User: The target is a helix-turn-helix transcriptional regulator from Shewanella, a member of a DNA-binding protein family. The sequence here may be only one domain of it.
Target sequence: MPSDRVNQSIEFDINPLIGITDMCAALQKSRATVHRWVKTQKLIAPVYRNRRTLGWCPNEFKRWLSSQDNAPKH
The binder is a nanobody of 113 residues, numbered straight along its chain.
Starting binder sequence: EVQLVESGGGVVQPGGSLRLSCVASRISSGIGVMAWYRQTPGNQRDWLATIFSPRVSDYADSVKGRFTVSRDNAKNTVYLQMNSLRPEDTALYYCRDELRRYWGQGTLVTVSS
Where does the nanobody sit, and how firmly is any of this known?

Reply: It covers a patch built from helices and nearby loops. Target residues Ala26, Leu27, Pro58, Phe61 and Leu65 offer nonpolar surface, with Ile18 on a loop beside them. Around these lie charged Asp22, Lys62 and Asp69, and polar Gln28. As for certainty, every structure, and every gain, loss or tie in binding, is a computed estimate, not a measurement.

User: The starting binder is the best design so far. Does T50D/F52V/R96K improve binding, or is it a liability?

Reply: It's a liability, by prediction. Binder Phe52, in CDR2, packs against target Ile18, Pro58, Phe61 and Lys62; Val52 keeps only Ile18 and Phe61. Asp50 does gain a salt bridge with target Lys62, while residue 96 in CDR3 has no steady contact either way. The smaller Val may simply cover less nonpolar surface, though the three substitutions can't be separated. The starting binder stays in place.

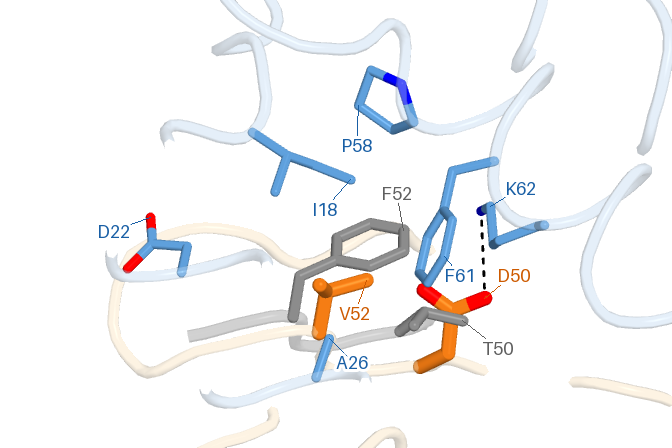
T50D and F52V near target Ile18, Asp22, Ala26, Pro58, Phe61 and Lys62, with old side chains gray, new ones orange and target residues blue. These views use one predicted model apiece and draw its polar contacts as dashes; the text follows the consensus of the predictions, so the two can differ.

User: Suppose someone swapped in S53Y on that same binder. Would that be an upgrade for binding?

Reply: No, a downgrade, and the predicted drop is large. Ser53, in CDR2, hydrogen-bonds to target Asp22 and rests against it. With Tyr53 the model settles on no reliable placement, so there are no new contacts to read. Tyr is far bulkier than Ser, and the spot may not have room for it. The starting binder remains the best design so far.

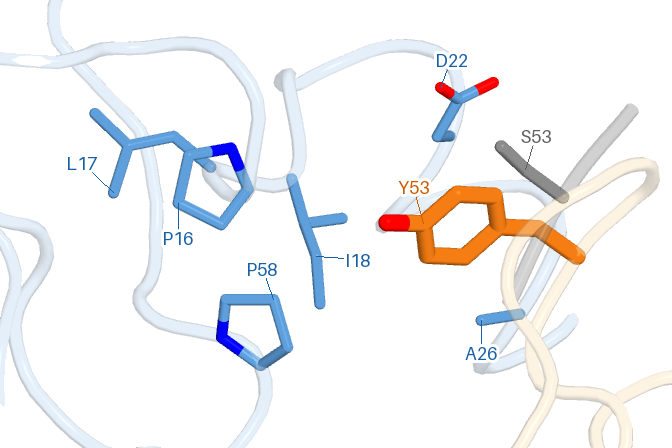
S53Y near target Pro16, Leu17, Ile18, Asp22, Ala26 and Pro58.

User: What would you expect if V56I/R101K were applied to the starting binder?

Reply: Expect stronger binding, probably. In CDR2, Val56 touches target Ile18 and Asp22, whereas Ile56 touches Pro16 and Asp22. In CDR3, Lys101 keeps everything Arg101 had: a hydrogen bond to the backbone of target Leu65 and a salt bridge with Asp69. Unchanged Arg96 now also pairs with Asp69, which may help through charge attraction. Which substitution matters more is unresolved. This mutant becomes the best design so far.

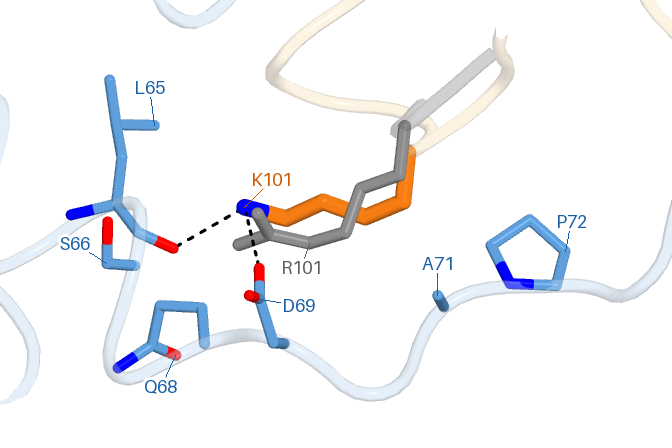
R101K near target Leu65, Ser66, Gln68, Asp69, Ala71 and Pro72.

User: Building on that, does G32L/F52V improve binding, or is it a liability?

Reply: It's a liability, and a severe one by prediction. Gly32, in CDR1, only skims target Ala25, Ala26 and Gln28, while Phe52 covers Ile18, Pro58, Phe61 and Lys62. The mutant has no dependable modelled pose, so its contacts can't explain the result. Added bulk at 32 and lost bulk at 52 are both plausible causes. The V56I/R101K design stands.

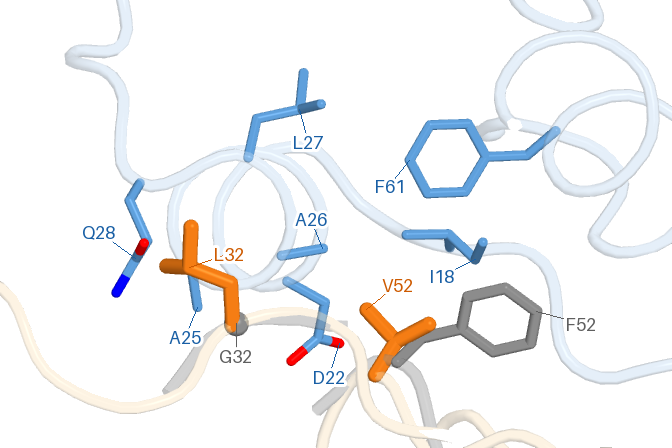
G32L and F52V, laid onto the earlier design's pose, near target Ile18, Asp22, Ala25, Ala26, Leu27, Gln28 and Phe61.

User: Suppose someone swapped in I31H, also in CDR1. Would that be an upgrade?

Reply: No, a predicted downgrade. Ile31 grazes target Gln28; His31 grazes Ala25 instead. The larger change is next door, where Ser29 and Gly30 lose their backbone hydrogen bonds to Gln28, although Asp58 gains one to Asn15. Polar His may suit this spot less well than nonpolar Ile, disturbing the loop. The best design so far is unchanged.

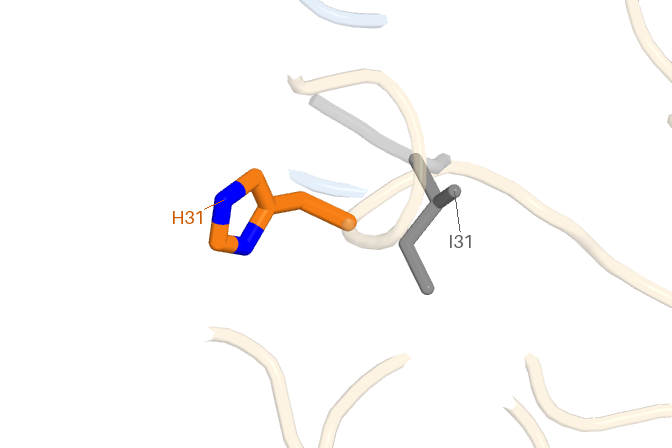
I31H, with the old binder laid onto the new pose; no target residue is close enough to be drawn.

User: What would you expect from G32L/R96S/Y102N on the same design?

Reply: Expect much weaker binding, likely. Arg96 holds a salt bridge with target Asp69, Gly32 sits lightly by Ala25, Ala26 and Gln28, and Tyr102 has no steady target contact. No trustworthy pose emerges for the mutant. Uncharged Ser96 cannot form that salt bridge, which may be part of the cost, but Leu32 and Asn102 changed too. The design is not carried forward.

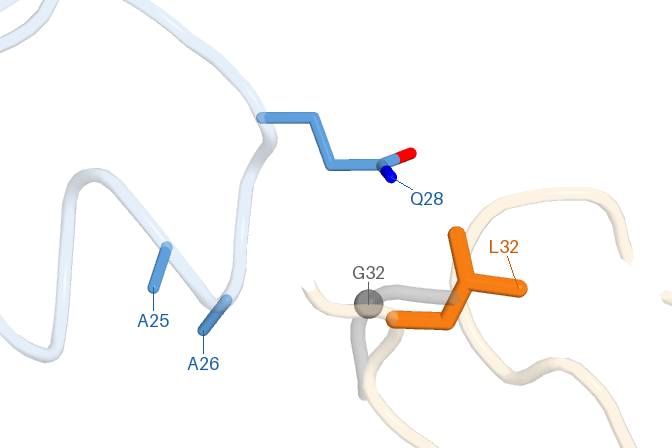
G32L, laid onto the earlier design's pose, near target Ala25, Ala26 and Gln28.

User: Does S29N/V33I, both in CDR1, improve binding, or is it a liability?

Reply: It's a liability, by prediction. Asn29 keeps the backbone hydrogen bond to target Gln28. Ile33 still packs on Ala26, Phe61 and Leu65, as Val33 did, but its backbone no longer bonds to that of Ala26. The slightly larger Ile may shift the strand a little; the pairing leaves that unproven. The V56I/R101K design still leads.

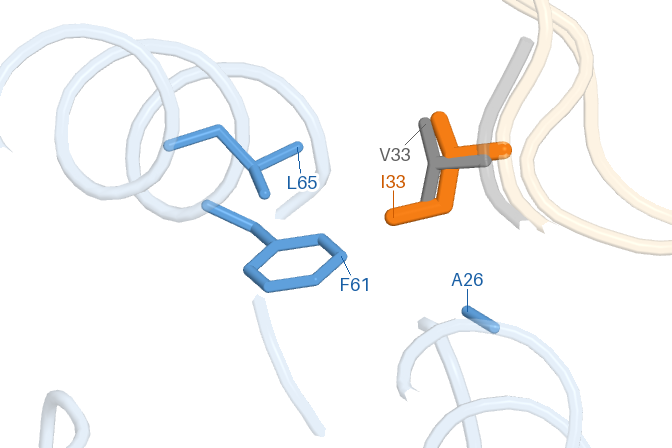
V33I near target Ala26, Phe61 and Leu65.

User: Suppose someone swapped in I56L on it. Would that be an upgrade for binding?

Reply: Yes, a predicted upgrade. Ile56 touches target Pro16 and Asp22; Leu56 keeps both and adds Ile18. Phe52 also gains a backbone-to-backbone hydrogen bond with Ala26, though Val33 loses its packing on Phe61. The extra contact between nonpolar Leu56 and Ile18 is a likely contributor. This is now the best design so far.

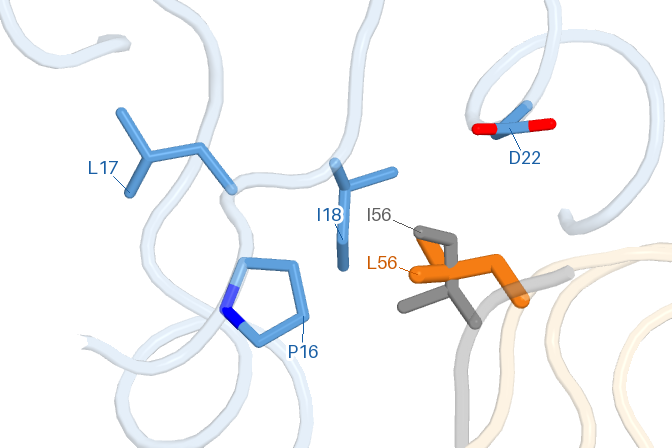
I56L near target Pro16, Leu17, Ile18 and Asp22.

User: What would you expect if G32S were applied to this new best?

Reply: Expect weaker binding, likely. Ser32 packs on target Gln28, which Gly32 only skimmed, and Val33 regains Phe61. Against that, Val33 and Phe52 both lose backbone hydrogen bonds with Ala26, and Leu56 loses Asp22. Even a small side chain at 32 may crowd the loop. The I56L design is kept.

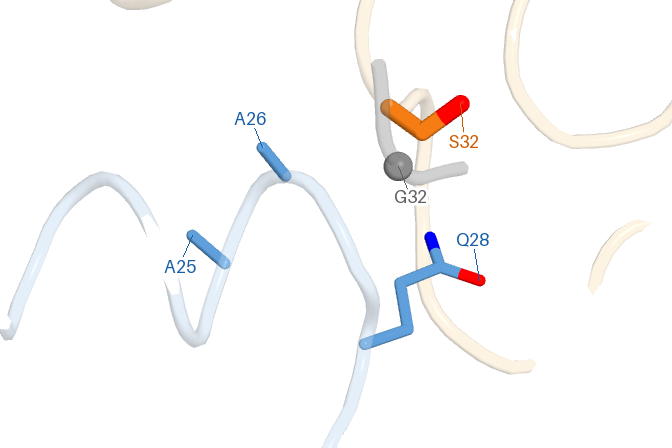
G32S near target Ala25, Ala26 and Gln28.

User: Does G32A/L99V improve binding, or is it a liability?

Reply: It's a liability, with a large predicted loss. Ala32 lies near the same target residues as Gly32. In CDR3, Leu99 packs on target Leu27 and Gln28, while Val99 reaches only Leu27. Hydrogen bonds from Phe52 to Ala26 and from Ser53 to Asp22 also disappear. Extra bulk at 32 may contribute, but the contacts don't show which substitution does the harm. The best design so far stays put.

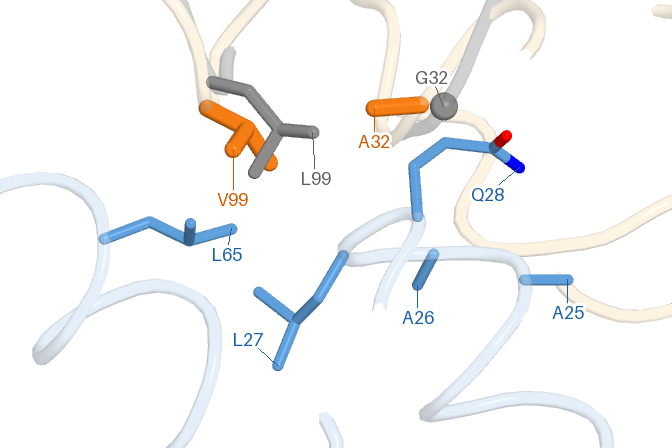
G32A and L99V near target Ala25, Ala26, Leu27, Gln28 and Leu65.

User: Suppose someone swapped in S53R/R96Y/R100S. Would that be an upgrade?

Reply: No, a downgrade, and a large one in the predictions. Before the change, Ser53 bonds to target Asp22, Arg96 pairs with Asp69, and Arg100 hydrogen-bonds to Gln28. The mutant yields no reliable pose. Neutral Tyr96 can't replace a salt bridge, which may account for some of the loss, but three changes at once hide the individual effects. The I56L design remains.

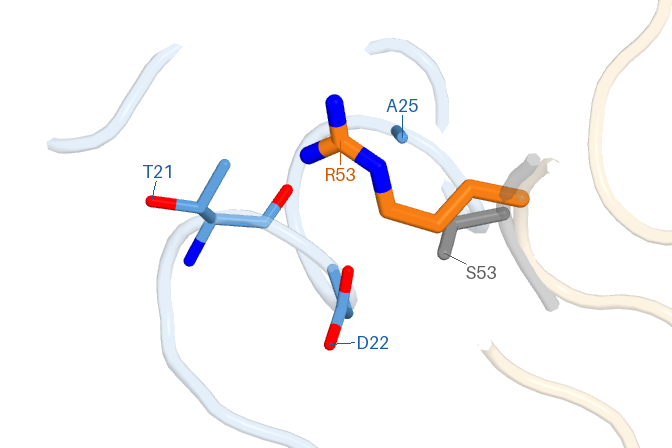
S53R, laid onto the earlier design's pose, near target Thr21, Asp22 and Ala25.

User: What would you expect from T50N, in CDR2?

Reply: Expect weaker binding, likely. Thr50 and Asn50 both lie just within reach of target Lys62, so the direct contact hardly changes. The losses are around it: Phe52 leaves Lys62, Leu56 leaves Pro16, and Asp58 loses its salt bridge with Lys62. Asn is larger and more polar than Thr, which may unsettle these neighbors. The best design so far holds.

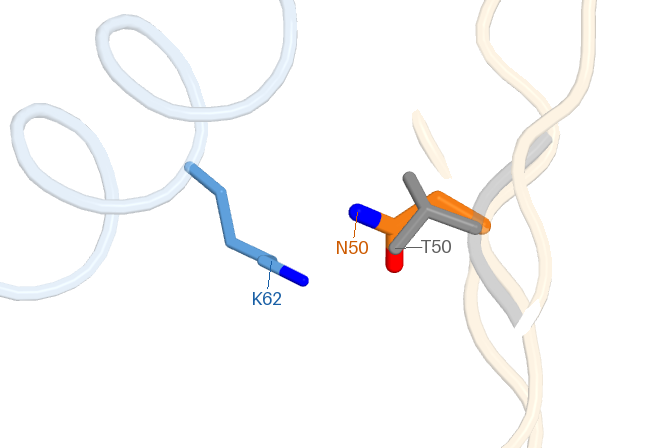
T50N near target Lys62.

User: Does L56I/D58I/L99I improve binding, or is it a liability?

Reply: It improves binding, by prediction. Ile56 packs on target Ile18 and Pro58, giving up Pro16 and Asp22. Asp58 trades its salt bridge with Lys62 for Ile58's packing on Pro58, Asn59 and Lys62. Ile99 keeps Leu27 but not Gln28. Backbone bonds from Val33 and Phe52 to Ala26 are lost, so the gain may come from added nonpolar packing around Pro58. No single substitution can claim it. This mutant becomes the best design so far.

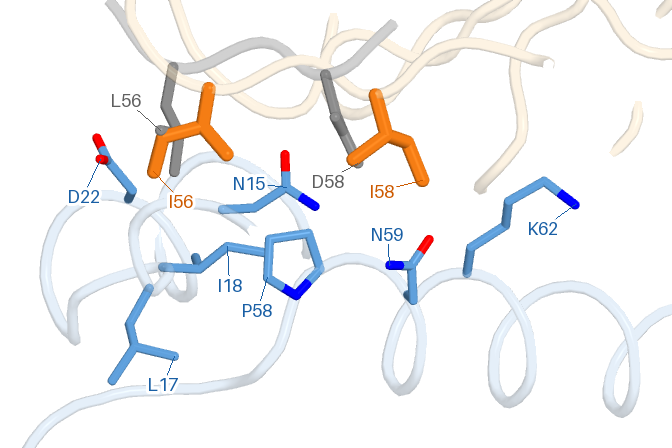
L56I and D58I near target Asn15, Leu17, Ile18, Asp22, Pro58, Asn59 and Lys62.

User: Suppose someone swapped in I31V/G32W/F52E on that design. Would that be an upgrade?

Reply: No, a downgrade, with a large predicted drop. Phe52 packs on target Ile18, Pro58 and Phe61, while Ile31 and Gly32 make only light contact. No confident placement is modelled for the mutant. A charged Glu is a poor match for that nonpolar pocket, and Trp32 is very bulky, so either could be to blame. The previous design is retained.

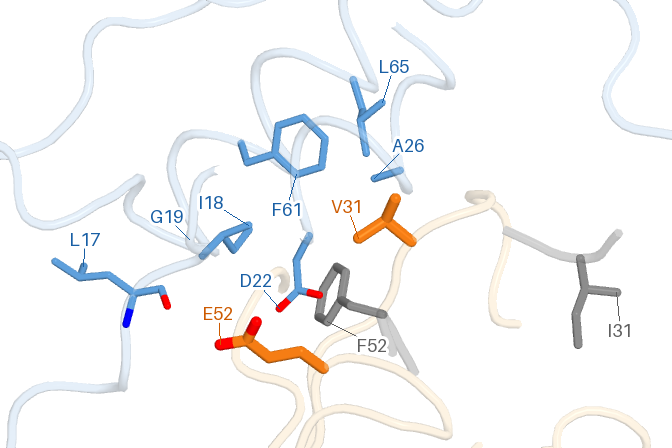
I31V and F52E near target Leu17, Ile18, Gly19, Asp22, Ala26, Phe61 and Leu65.

User: What would you expect if G32I/T50Q/I99F were applied instead?

Reply: Expect much weaker binding, likely. The new side chains do find contacts: Ile32 on target Ala26 and Gln28, Gln50 on Lys62, and Phe99 on Leu27, Ala71 and Pro72. Yet Gly30 and Arg100 lose hydrogen bonds to Gln28, and Arg96 loses its salt bridge with Asp69. The added bulk may displace those polar contacts, though its source can't be pinned down. The best design so far is unchanged.

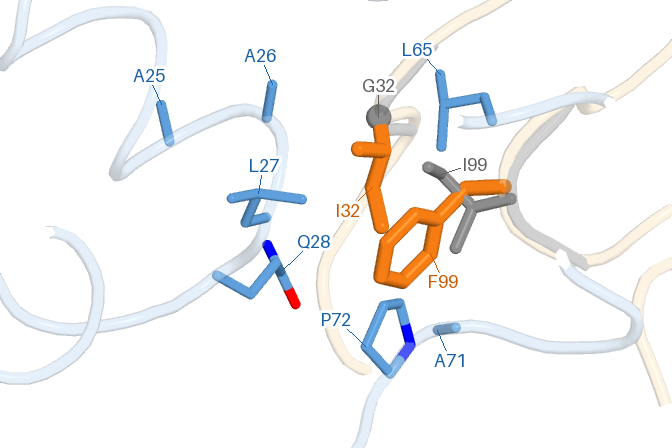
G32I and I99F, with the old binder laid onto the new pose, near target Ala25, Ala26, Leu27, Gln28, Leu65, Ala71 and Pro72.

User: Does I58K improve binding, or is it a liability?

Reply: It's a liability, and a large one by prediction. Ile58 packs on target Pro58, Asn59 and Lys62. Lys58 instead packs on Asn15 and hydrogen-bonds to Asn59, leaving Pro58 and Lys62. Placing a positive charge in a region that holds target Lys62 is probably unfavorable. The L56I/D58I/L99I design is not displaced.

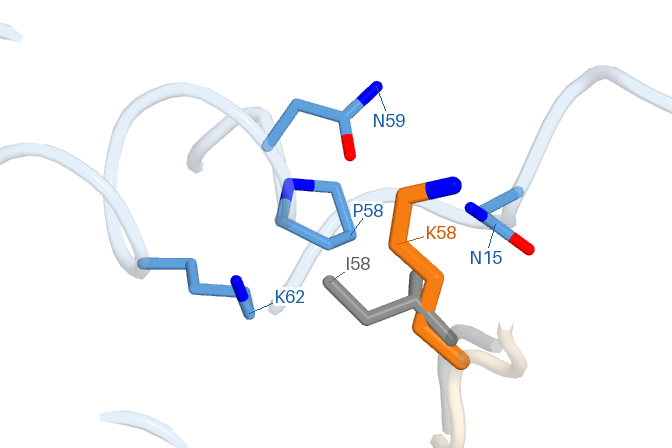
I58K near target Asn15, Pro58, Asn59 and Lys62.

User: So which design finishes on top?

Reply: The one that introduced L56I/D58I/L99I. Relative to the starting binder it carries V56I/D58I/L99I/R101K, and it is predicted to bind far better.
Final binder sequence: EVQLVESGGGVVQPGGSLRLSCVASRISSGIGVMAWYRQTPGNQRDWLATIFSPRISIYADSVKGRFTVSRDNAKNTVYLQMNSLRPEDTALYYCRDEIRKYWGQGTLVTVSS

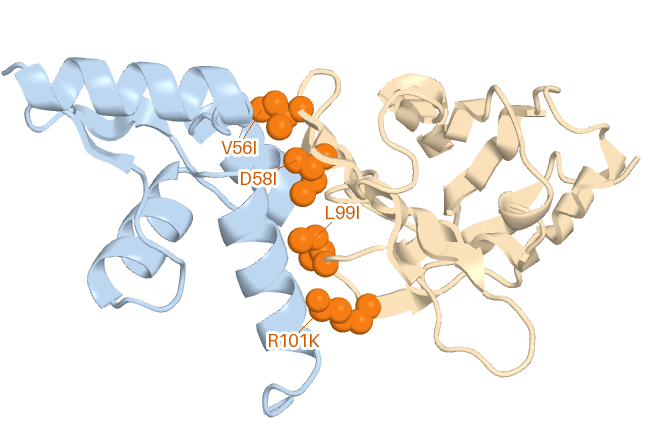
The whole final complex, target pale blue and binder pale orange, with the side chains that differ from the start as orange spheres.

User: What, then, does this target want from a binder?

Reply: The predictions favor a nonpolar center with charges at its edge. At binder position 52, a large aromatic Phe suits target Ile18, Pro58 and Phe61; Val and Glu both appear only in losing combinations. Position 56 favors Ile or Leu, and the choice between them seems to depend on its neighbors. Position 58 takes Ile well, and Lys there, tested alone, is strongly disfavored. Val33 covers Ala26 and Leu65, and Ile99 meets Leu27; other residues at 99 were tried only in combinations.

At the edge, positive side chains at 96 and 101 suit target Asp69, and Arg100 serves Gln28, which the backbone of Ser29 and Gly30 also holds.

Some places favor restraint. Ser53 should stay small, since Tyr alone costs a great deal. Gly32 is best left bare: Ser alone weakens the prediction, and every larger residue tried there came in a losing mutant. Thr50 and Ile31 are also better kept, as Asn and His, each alone, do worse. Above all, avoid bulk at 32 and 53, and avoid a positive charge at 58, near Lys62.